# Mutating an antibody Fv against a DUF3717 domain-containing protein

The target was a DUF3717 domain-containing protein from Pseudomonadota: MNETVYSIEKIERAVNYWRGVEGPHDGVSLGETASRLANVYGNMIFTHEAVIAARDLDQALIGKIELAIKQQSLPLL

The starting design was an antibody Fv: VH: EVQLVESGGGLVQPGGSLRLSCAASGFTFSNYFMSWVRQAPGKGLEWVATINDDGSNIYYLDSVKGRFTISRDSSKNTLYLQMNSLRAEDTAVYYCAPANVFDIGYWGQGTLVTVSS VL: DIQMTQSPSSLSASVGDRVTITCKASQNIRKYLAWYQQKPGKAPKTLIYLSSDLATGVPSRFSGSGSGTDFTLTISSLQPEDFATYFCLQLYTPPLTFGQGTKVEIK

Computed backbone of the complex, before any changes:
Amino acid sequence: MNETVYSIEKIERAVNYWRGVEGPHDGVSLGETASRLANVYGNMIFTHEAVIAARDLDQALIGKIELAIKQQSLPLL
Amino acid sequence: EVQLVESGGGLVQPGGSLRLSCAASGFTFSNYFMSWVRQAPGKGLEWVATINDDGSNIYYLDSVKGRFTISRDSSKNTLYLQMNSLRAEDTAVYYCAPANVFDIGYWGQGTLVTVSS
Amino acid sequence: DIQMTQSPSSLSASVGDRVTITCKASQNIRKYLAWYQQKPGKAPKTLIYLSSDLATGVPSRFSGSGSGTDFTLTISSLQPEDFATYFCLQLYTPPLTFGQGTKVEIK
């Protein structure tokens, strides 16, 4: 069975979802979930990685990514 | 309140060394990339280095690579810049700031480094 | 490396004028661009991030737009306190690069 991976595009969408939900944080531009996902995205950009394995992320972040993907995939509400 | 206080600047001869420190408070230091940005007197802004949240990835401006070392100590909420083999063109105010892919965030007051005979 | 070219390098305008500053990237940076304001003797502060999102506490007369390579900062009604130098920054890929800056003077 193949390991779950996230593309850099999915990570970017998750960042943008949580940025919208949390809004800005004083002194930095992102709330806590968006900031942690932005770190994942930034690391992928800096290392030129197109995918990240879910096993390399903590379980709380996986839940946040999956929620963001599910919410962005819903039909017109 | 977010606070960043740079220190360790001063006057140094070419070829000398300095170590800059940046004491951070008011945010979860370990959740953020940290950057050094410099500005020569009367000049524009120049990015120097970035270290990621756990210190596993580090990026440098090409002209400082091999001479400068960025590091962080999350137990002390402190960012460092070790500057070796200093040159006249390294003369600048050095700022530290938390960073992410959207901005370099809240900047400290800066510390002046002057490299001169 | 991505070069960021700002224009104009300086400008003078009257209080109440609409001021536009542009920044061009040498490569597609999507929306990963921030705008900074720097007053003499002070550290820069963020005005705009993600090309168009206003930072906390920044007056609504500031706005940003653009994606890809062409970006614009607009001040809808220039105020005396807007005398400053403005910088763009790309954060899409290292090395992170600033534009050369635009000095805004109030007549």

All structures and binding effects here were predicted, not measured, and could be mistaken. Binder residues are marked HC (heavy chain) or LC (light chain), unmarked residues belong to the target, and numbering is sequential along each chain.

The design sat across the target's helices and a loop. HC Phe33, HC Asn52, HC Asp53 and HC Tyr59 met the helical stretch from Asn39 to Phe46, while CDR-H3 lay along the loop from Gly27 to Leu30. The light chain supplied salt bridges, from LC Arg30 to Glu12 and from LC Asp53 to Arg19. Each candidate was made from the best design so far, called the parent, and compared with it.

1. Following HC Phe102→Asn and LC Tyr32→Leu, the complex was predicted to be far less stable. The phenylalanine had packed against Val15, Arg19 and Leu30, while the tyrosine had hydrogen-bonded to Glu12 and leaned on Tyr41. No reliable pose emerged, but losing either aromatic ring could have removed useful packing.

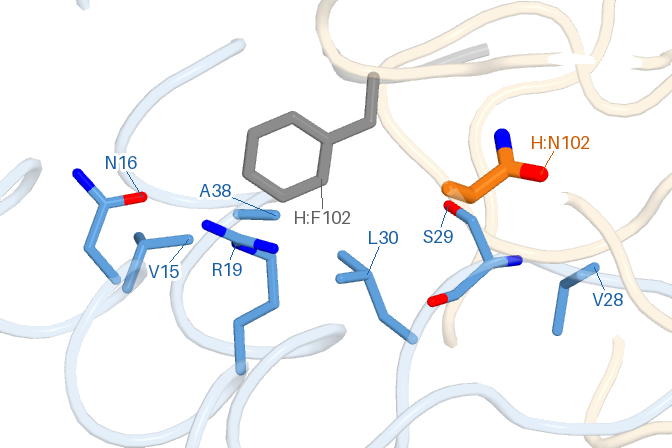
HC Phe102→Asn, overlaid on the parent's pose near Val15, Arg19 and Leu30, with the old side chain gray, the new one orange and target residues blue. Only one of the repeated predictions is pictured each time, with dashes for its possible hydrogen bonds; the text follows the consensus of the predictions, so the two can differ.

2. Engineered into the parent, HC Phe33→Ile, HC Tyr106→Phe and LC Arg30→Thr greatly loosened predicted binding. HC Phe33 had covered Asn39, Gly42, Asn43 and Phe46, and HC Tyr106 had bonded to Gly27 through its backbone. The candidate could not be placed with confidence. Backbone bonds need no hydroxyl, so the lost ring and Glu12 salt bridge were the likelier causes.

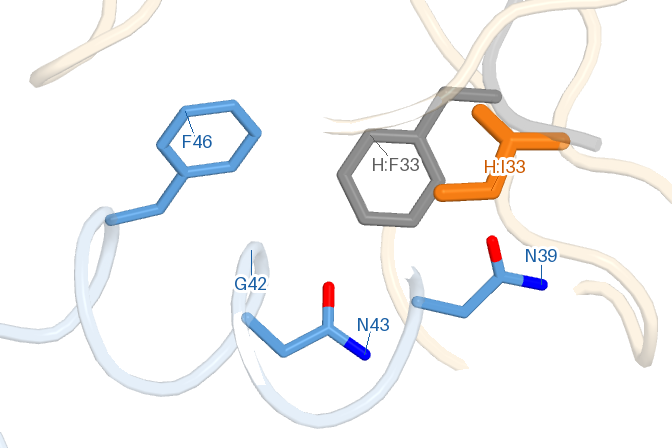
HC Phe33→Ile beside Asn39, Gly42, Asn43 and Phe46.

3. With HC Asp53→Thr, HC Asp103→Thr and LC Thr56→Ile, affinity was expected to sink below the parent's. The aspartates had hydrogen-bonded to Asn39 and Ser29 respectively, whereas LC Thr56 had only grazed Pro24. Threonine may not have reproduced those bonds, though the new pose was too uncertain to tell.

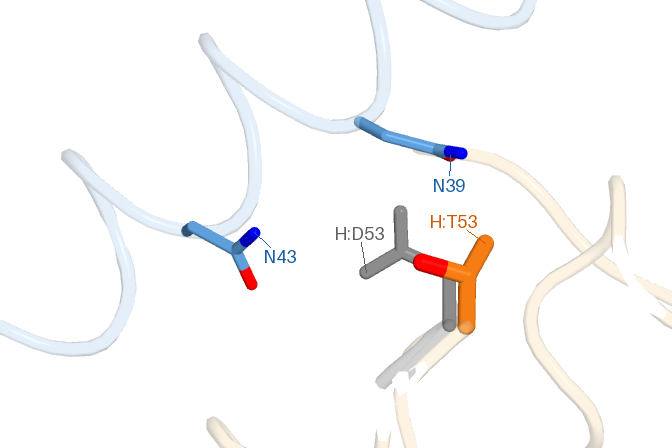
HC Asp53→Thr, overlaid on the parent's pose near Asn39 and Asn43.

4. Following HC Asn57→Ser and LC Leu50→Val, the modelled complex was more stable. In CDR-H2, the asparagine had only brushed Asn43 and Thr47, but the smaller serine packed against Phe46, as HC Thr50 now did too. The valine kept leucine's contact with Arg19, while HC Val2 left Gly27. A closer fit around Phe46 plausibly helped, and both mutations were carried forward.

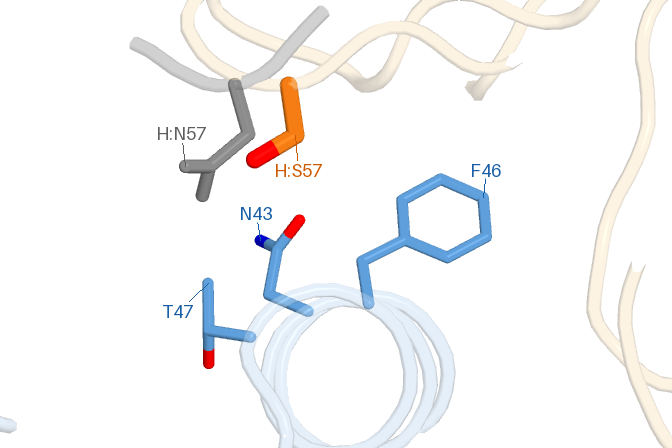
HC Asn57→Ser beside Asn43, Phe46 and Thr47.

5. Introduced into this new parent, HC Asn31→Thr and HC Phe33→Asn weakened predicted binding. HC Asn31 had made a backbone hydrogen bond with Asn39, which threonine could in principle retain. With no dependable pose to inspect, suspicion fell on trading the broad CDR-H1 ring for a small polar amide.

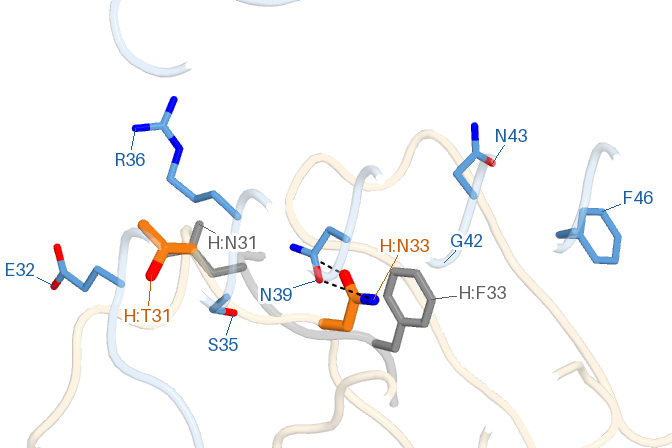
HC Asn31→Thr and HC Phe33→Asn near Asn39, Gly42, Asn43 and Phe46.

6. The computed affinity of the candidate with HC Asp103→Gln, LC Arg30→Thr and LC Tyr32→Phe fell far below the parent's. HC Asp103 had by now been making only faint contact with Ser29, but both CDR-L1 residues had held Glu12, and the tyrosine had also hydrogen-bonded to Tyr41. The pose was unresolved, although removing both charge and hydroxyl presumably deprived Glu12 of its partners.

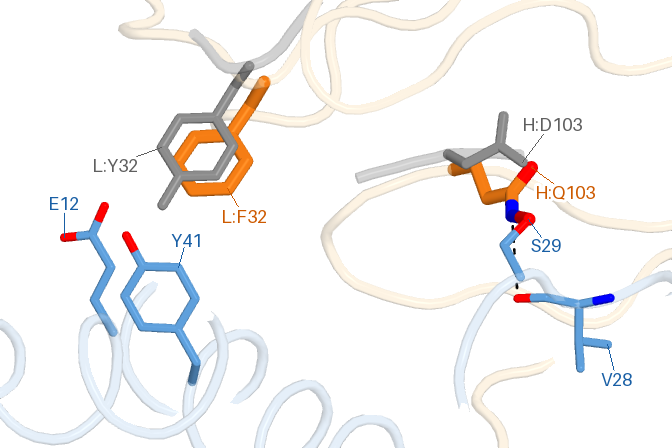
LC Tyr32→Phe and HC Asp103→Gln with Glu12, Val28, Ser29 and Tyr41.

7. After HC Asn52→Ser and LC Asp53→Glu, the complex was predicted to be less stable. The asparagine had hydrogen-bonded to Asn43, and the aspartate had paired with Arg19. Polar contacts depend on reach, so serine may have been too short or glutamate too long, but no trustworthy pose settled the matter.

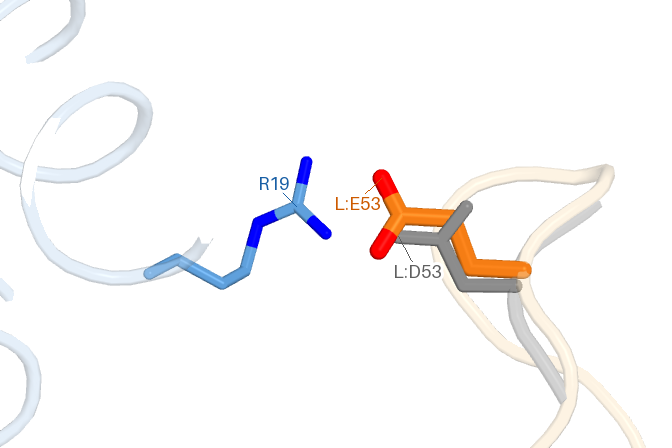
LC Asp53→Glu, overlaid on the parent's pose beside Arg19.

8. Built into the parent, HC Asp53→His and HC Gly105→His sharply loosened modelled binding. The aspartate had hydrogen-bonded to Asn39 and Asn43, and the glycine had just skimmed Gly27. Bulky imidazole rings might have disrupted those bonds or crowded the target loop, though the candidate's placement remained uncertain.

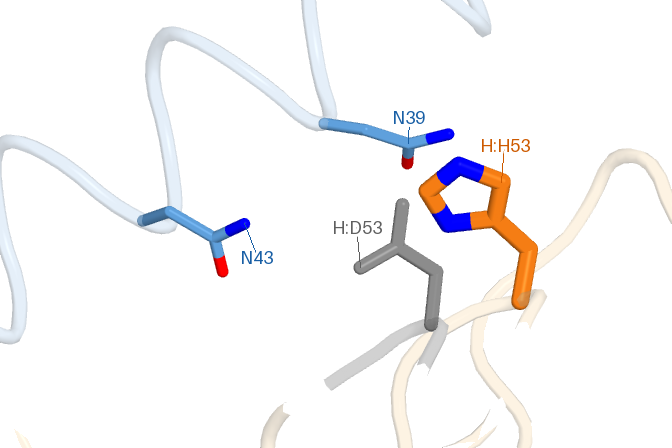
HC Asp53→His beside Asn39 and Asn43.

9. With HC Tyr32→Val and HC Phe102→Val, predicted affinity dropped below the parent's. HC Val32 lost the tyrosine's packing against Val28 and scarcely reached Asn39. In CDR-H3, HC Val102 kept Leu30 but gave up Val15 and Arg19. Valine was apparently too small to span the surfaces that the rings had covered.

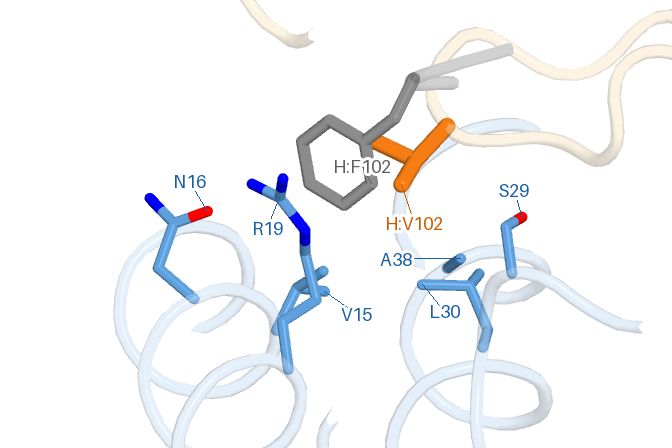
HC Phe102→Val near Val15, Arg19 and Leu30.

10. Following HC Asp53→Gln, HC Val101→Thr and HC Tyr106→Asp, the computed complex was much less stable. The mutations removed the charge beside Asn39 and Asn43, put a hydroxyl where valine had packed against Tyr41, and replaced the ring lying on Gly27 with an acid. Any of these could have mattered, and no convincing pose distinguished them.

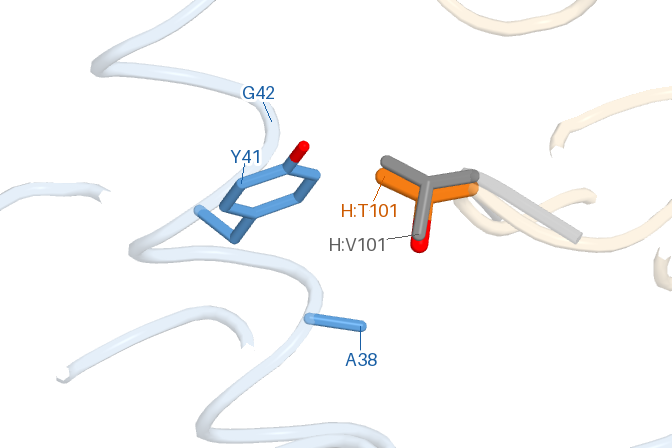
HC Val101→Thr beside Ala38, Tyr41 and Gly42.

11. Engineered into the parent, HC Tyr32→Phe, HC Asp53→Glu and HC Asp103→Asn tightened predicted binding. HC Phe32 kept Val28 and added Ser29. HC Glu53 still bonded to Asn43 but only packed against Asn39. HC Asn103 exchanged a glancing contact with Ser29 for a hydrogen bond to the Asp26 backbone and packing against Gly27 and Val28, perhaps because a neutral amide approached that acidic residue more easily. HC Asn100 and HC Tyr106 also gained hydrogen bonds to the loop, although some earlier packing there was lost. All three mutations were carried forward.

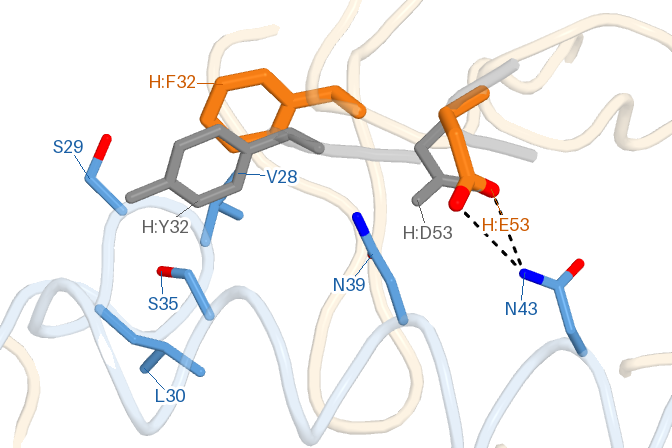
HC Tyr32→Phe and HC Asp53→Glu with Val28, Ser29, Asn39 and Asn43.

12. The candidate with HC Phe33→Ile and LC Lys31→Arg was expected to have lower affinity than its parent. The binder adopted a different pose, with the isoleucine against Val21 instead of the patch from Asn39 to Phe46. Neither residue at LC position 31 touched the target steadily, suggesting that the ring had helped anchor the earlier pose.

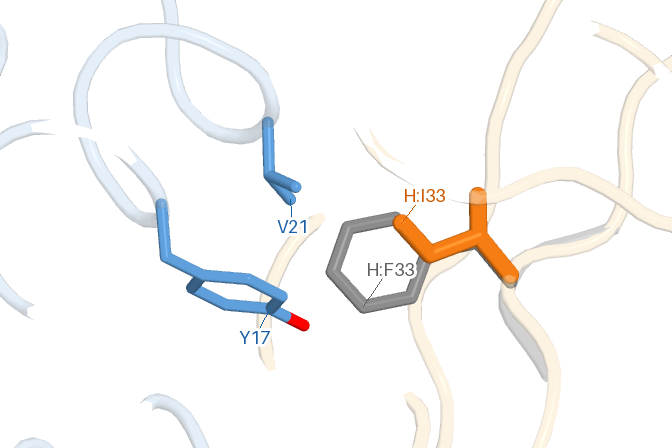
HC Phe33→Ile near Tyr17 and Val21, with the parent overlaid on the candidate's pose.

13. Following HC Phe32→Leu and HC Phe33→Leu, the complex was predicted to be far less stable. The first ring had rested on Val28 and Ser29, the second on the helix around Gly42. No reliable pose was found, but leucine's hydrophobicity seemed a poor substitute for a flat aromatic face at one or both sites.

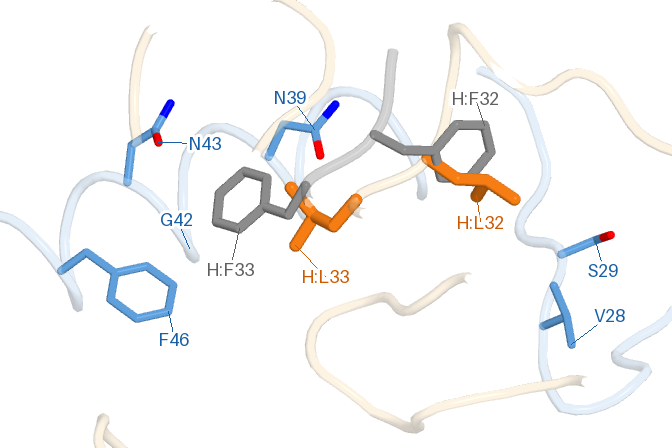
HC Phe32→Leu and HC Phe33→Leu with Val28, Ser29, Gly42 and Phe46.

14. Added to the parent, HC Tyr59→Ile and LC Arg30→Lys strengthened modelled binding. Isoleucine lost the hydrogen bond to the Phe46 backbone but still packed against that residue, and lysine preserved the Glu12 salt bridge. HC Asn52 now reached Phe46, HC Phe102 reached Asn16, and LC Thr56 swapped packing against His25 for a bond to its backbone. Meanwhile HC Phe32 left Ser29 and LC Pro94 left Phe46. The mutated residues' own contacts did not explain the gain, which may have come from this wider resettling. Both mutations were kept.

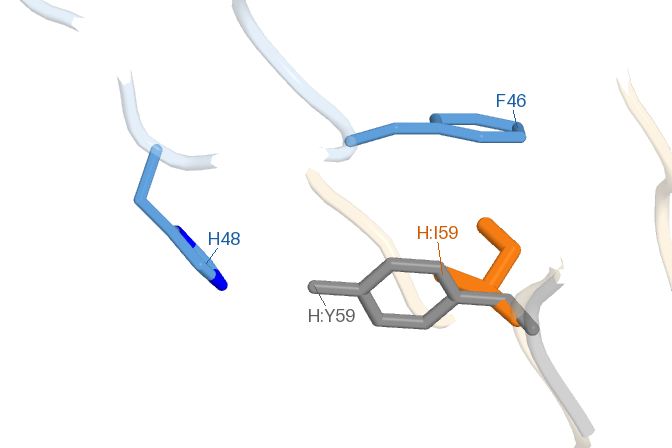
HC Tyr59→Ile beside Phe46 and His48.

15. With HC Phe33→Gly and HC Gly105→Asn, computed affinity sank far below the parent's. The first mutation removed the entire side chain covering the Gly42 patch, and the second added bulk where glycine had grazed Val28. A cavity, crowding or both were plausible, though the pose was unresolved.

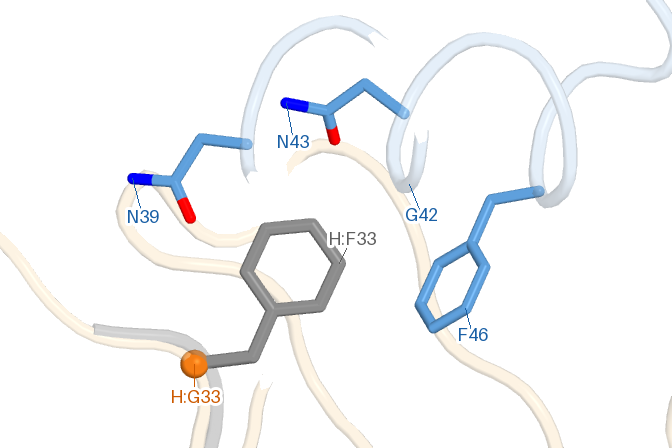
HC Phe33→Gly, overlaid on the parent's pose near Asn39, Gly42, Asn43 and Phe46.

16. After HC Phe33→Val, HC Ile59→Met and HC Asn100→Leu, the modelled complex was much less stable. The ring over Gly42 was gone, a flexible chain replaced the isoleucine against Phe46, and leucine lacked the amide of an asparagine that had bonded to the backbone of Gly27 and Val28. The placement was uncertain, and these possible costs could not be separated.

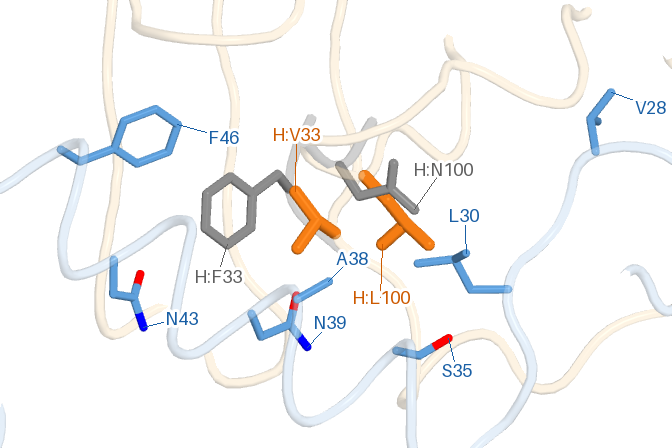
HC Phe33→Val and HC Asn100→Leu with Val28, Asn39, Asn43 and Phe46.

Candidate 14 was the best design overall and was predicted to bind far better than the start: VH: EVQLVESGGGLVQPGGSLRLSCAASGFTFSNFFMSWVRQAPGKGLEWVATINEDGSSIIYLDSVKGRFTISRDSSKNTLYLQMNSLRAEDTAVYYCAPANVFNIGYWGQGTLVTVSS VL: DIQMTQSPSSLSASVGDRVTITCKASQNIKKYLAWYQQKPGKAPKTLIYVSSDLATGVPSRFSGSGSGTDFTLTISSLQPEDFATYFCLQLYTPPLTFGQGTKVEIK

Its interface was modelled with confidence. It carried HC Tyr32→Phe, HC Asp53→Glu, HC Asn57→Ser, HC Tyr59→Ile, HC Asp103→Asn, LC Arg30→Lys and LC Leu50→Val.

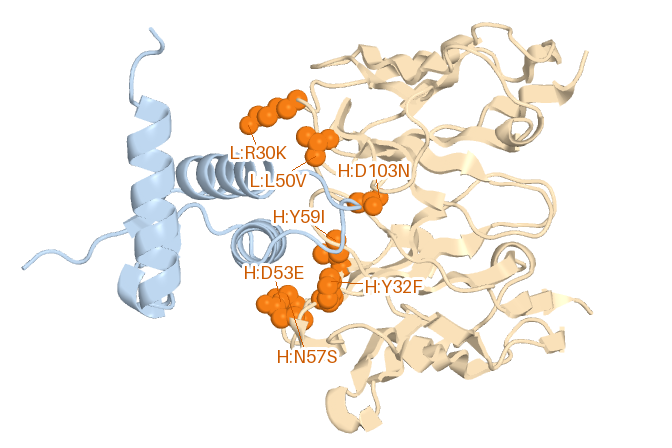
The whole final complex, with the target pale blue, the binder pale orange and side chains that differ from the start as orange spheres.

Because mutations always came in groups, each position's preference remained an inference. On the target's helices, the predictions favored aromatic rings at HC 33, where Gly42 left room for a flat face, and at HC 102, against Val15 and Arg19. They favored HC Asn52 and HC Glu53 as partners for Asn43, with small HC Ser57 and hydrophobic HC Ile59 around Phe46. Along the target loop, they favored a ring at HC 32 and neutral amides at HC 100 and HC 103 to bond with its backbone. Glu12 was best served by a positive charge at LC 30 and tyrosine at LC 32, and Arg19 by aspartate at LC 53. The predictions argued against replacing the rings at HC 32, HC 33 and HC 102 with smaller side chains, stripping Glu12 of its partners, or enlarging HC Gly105.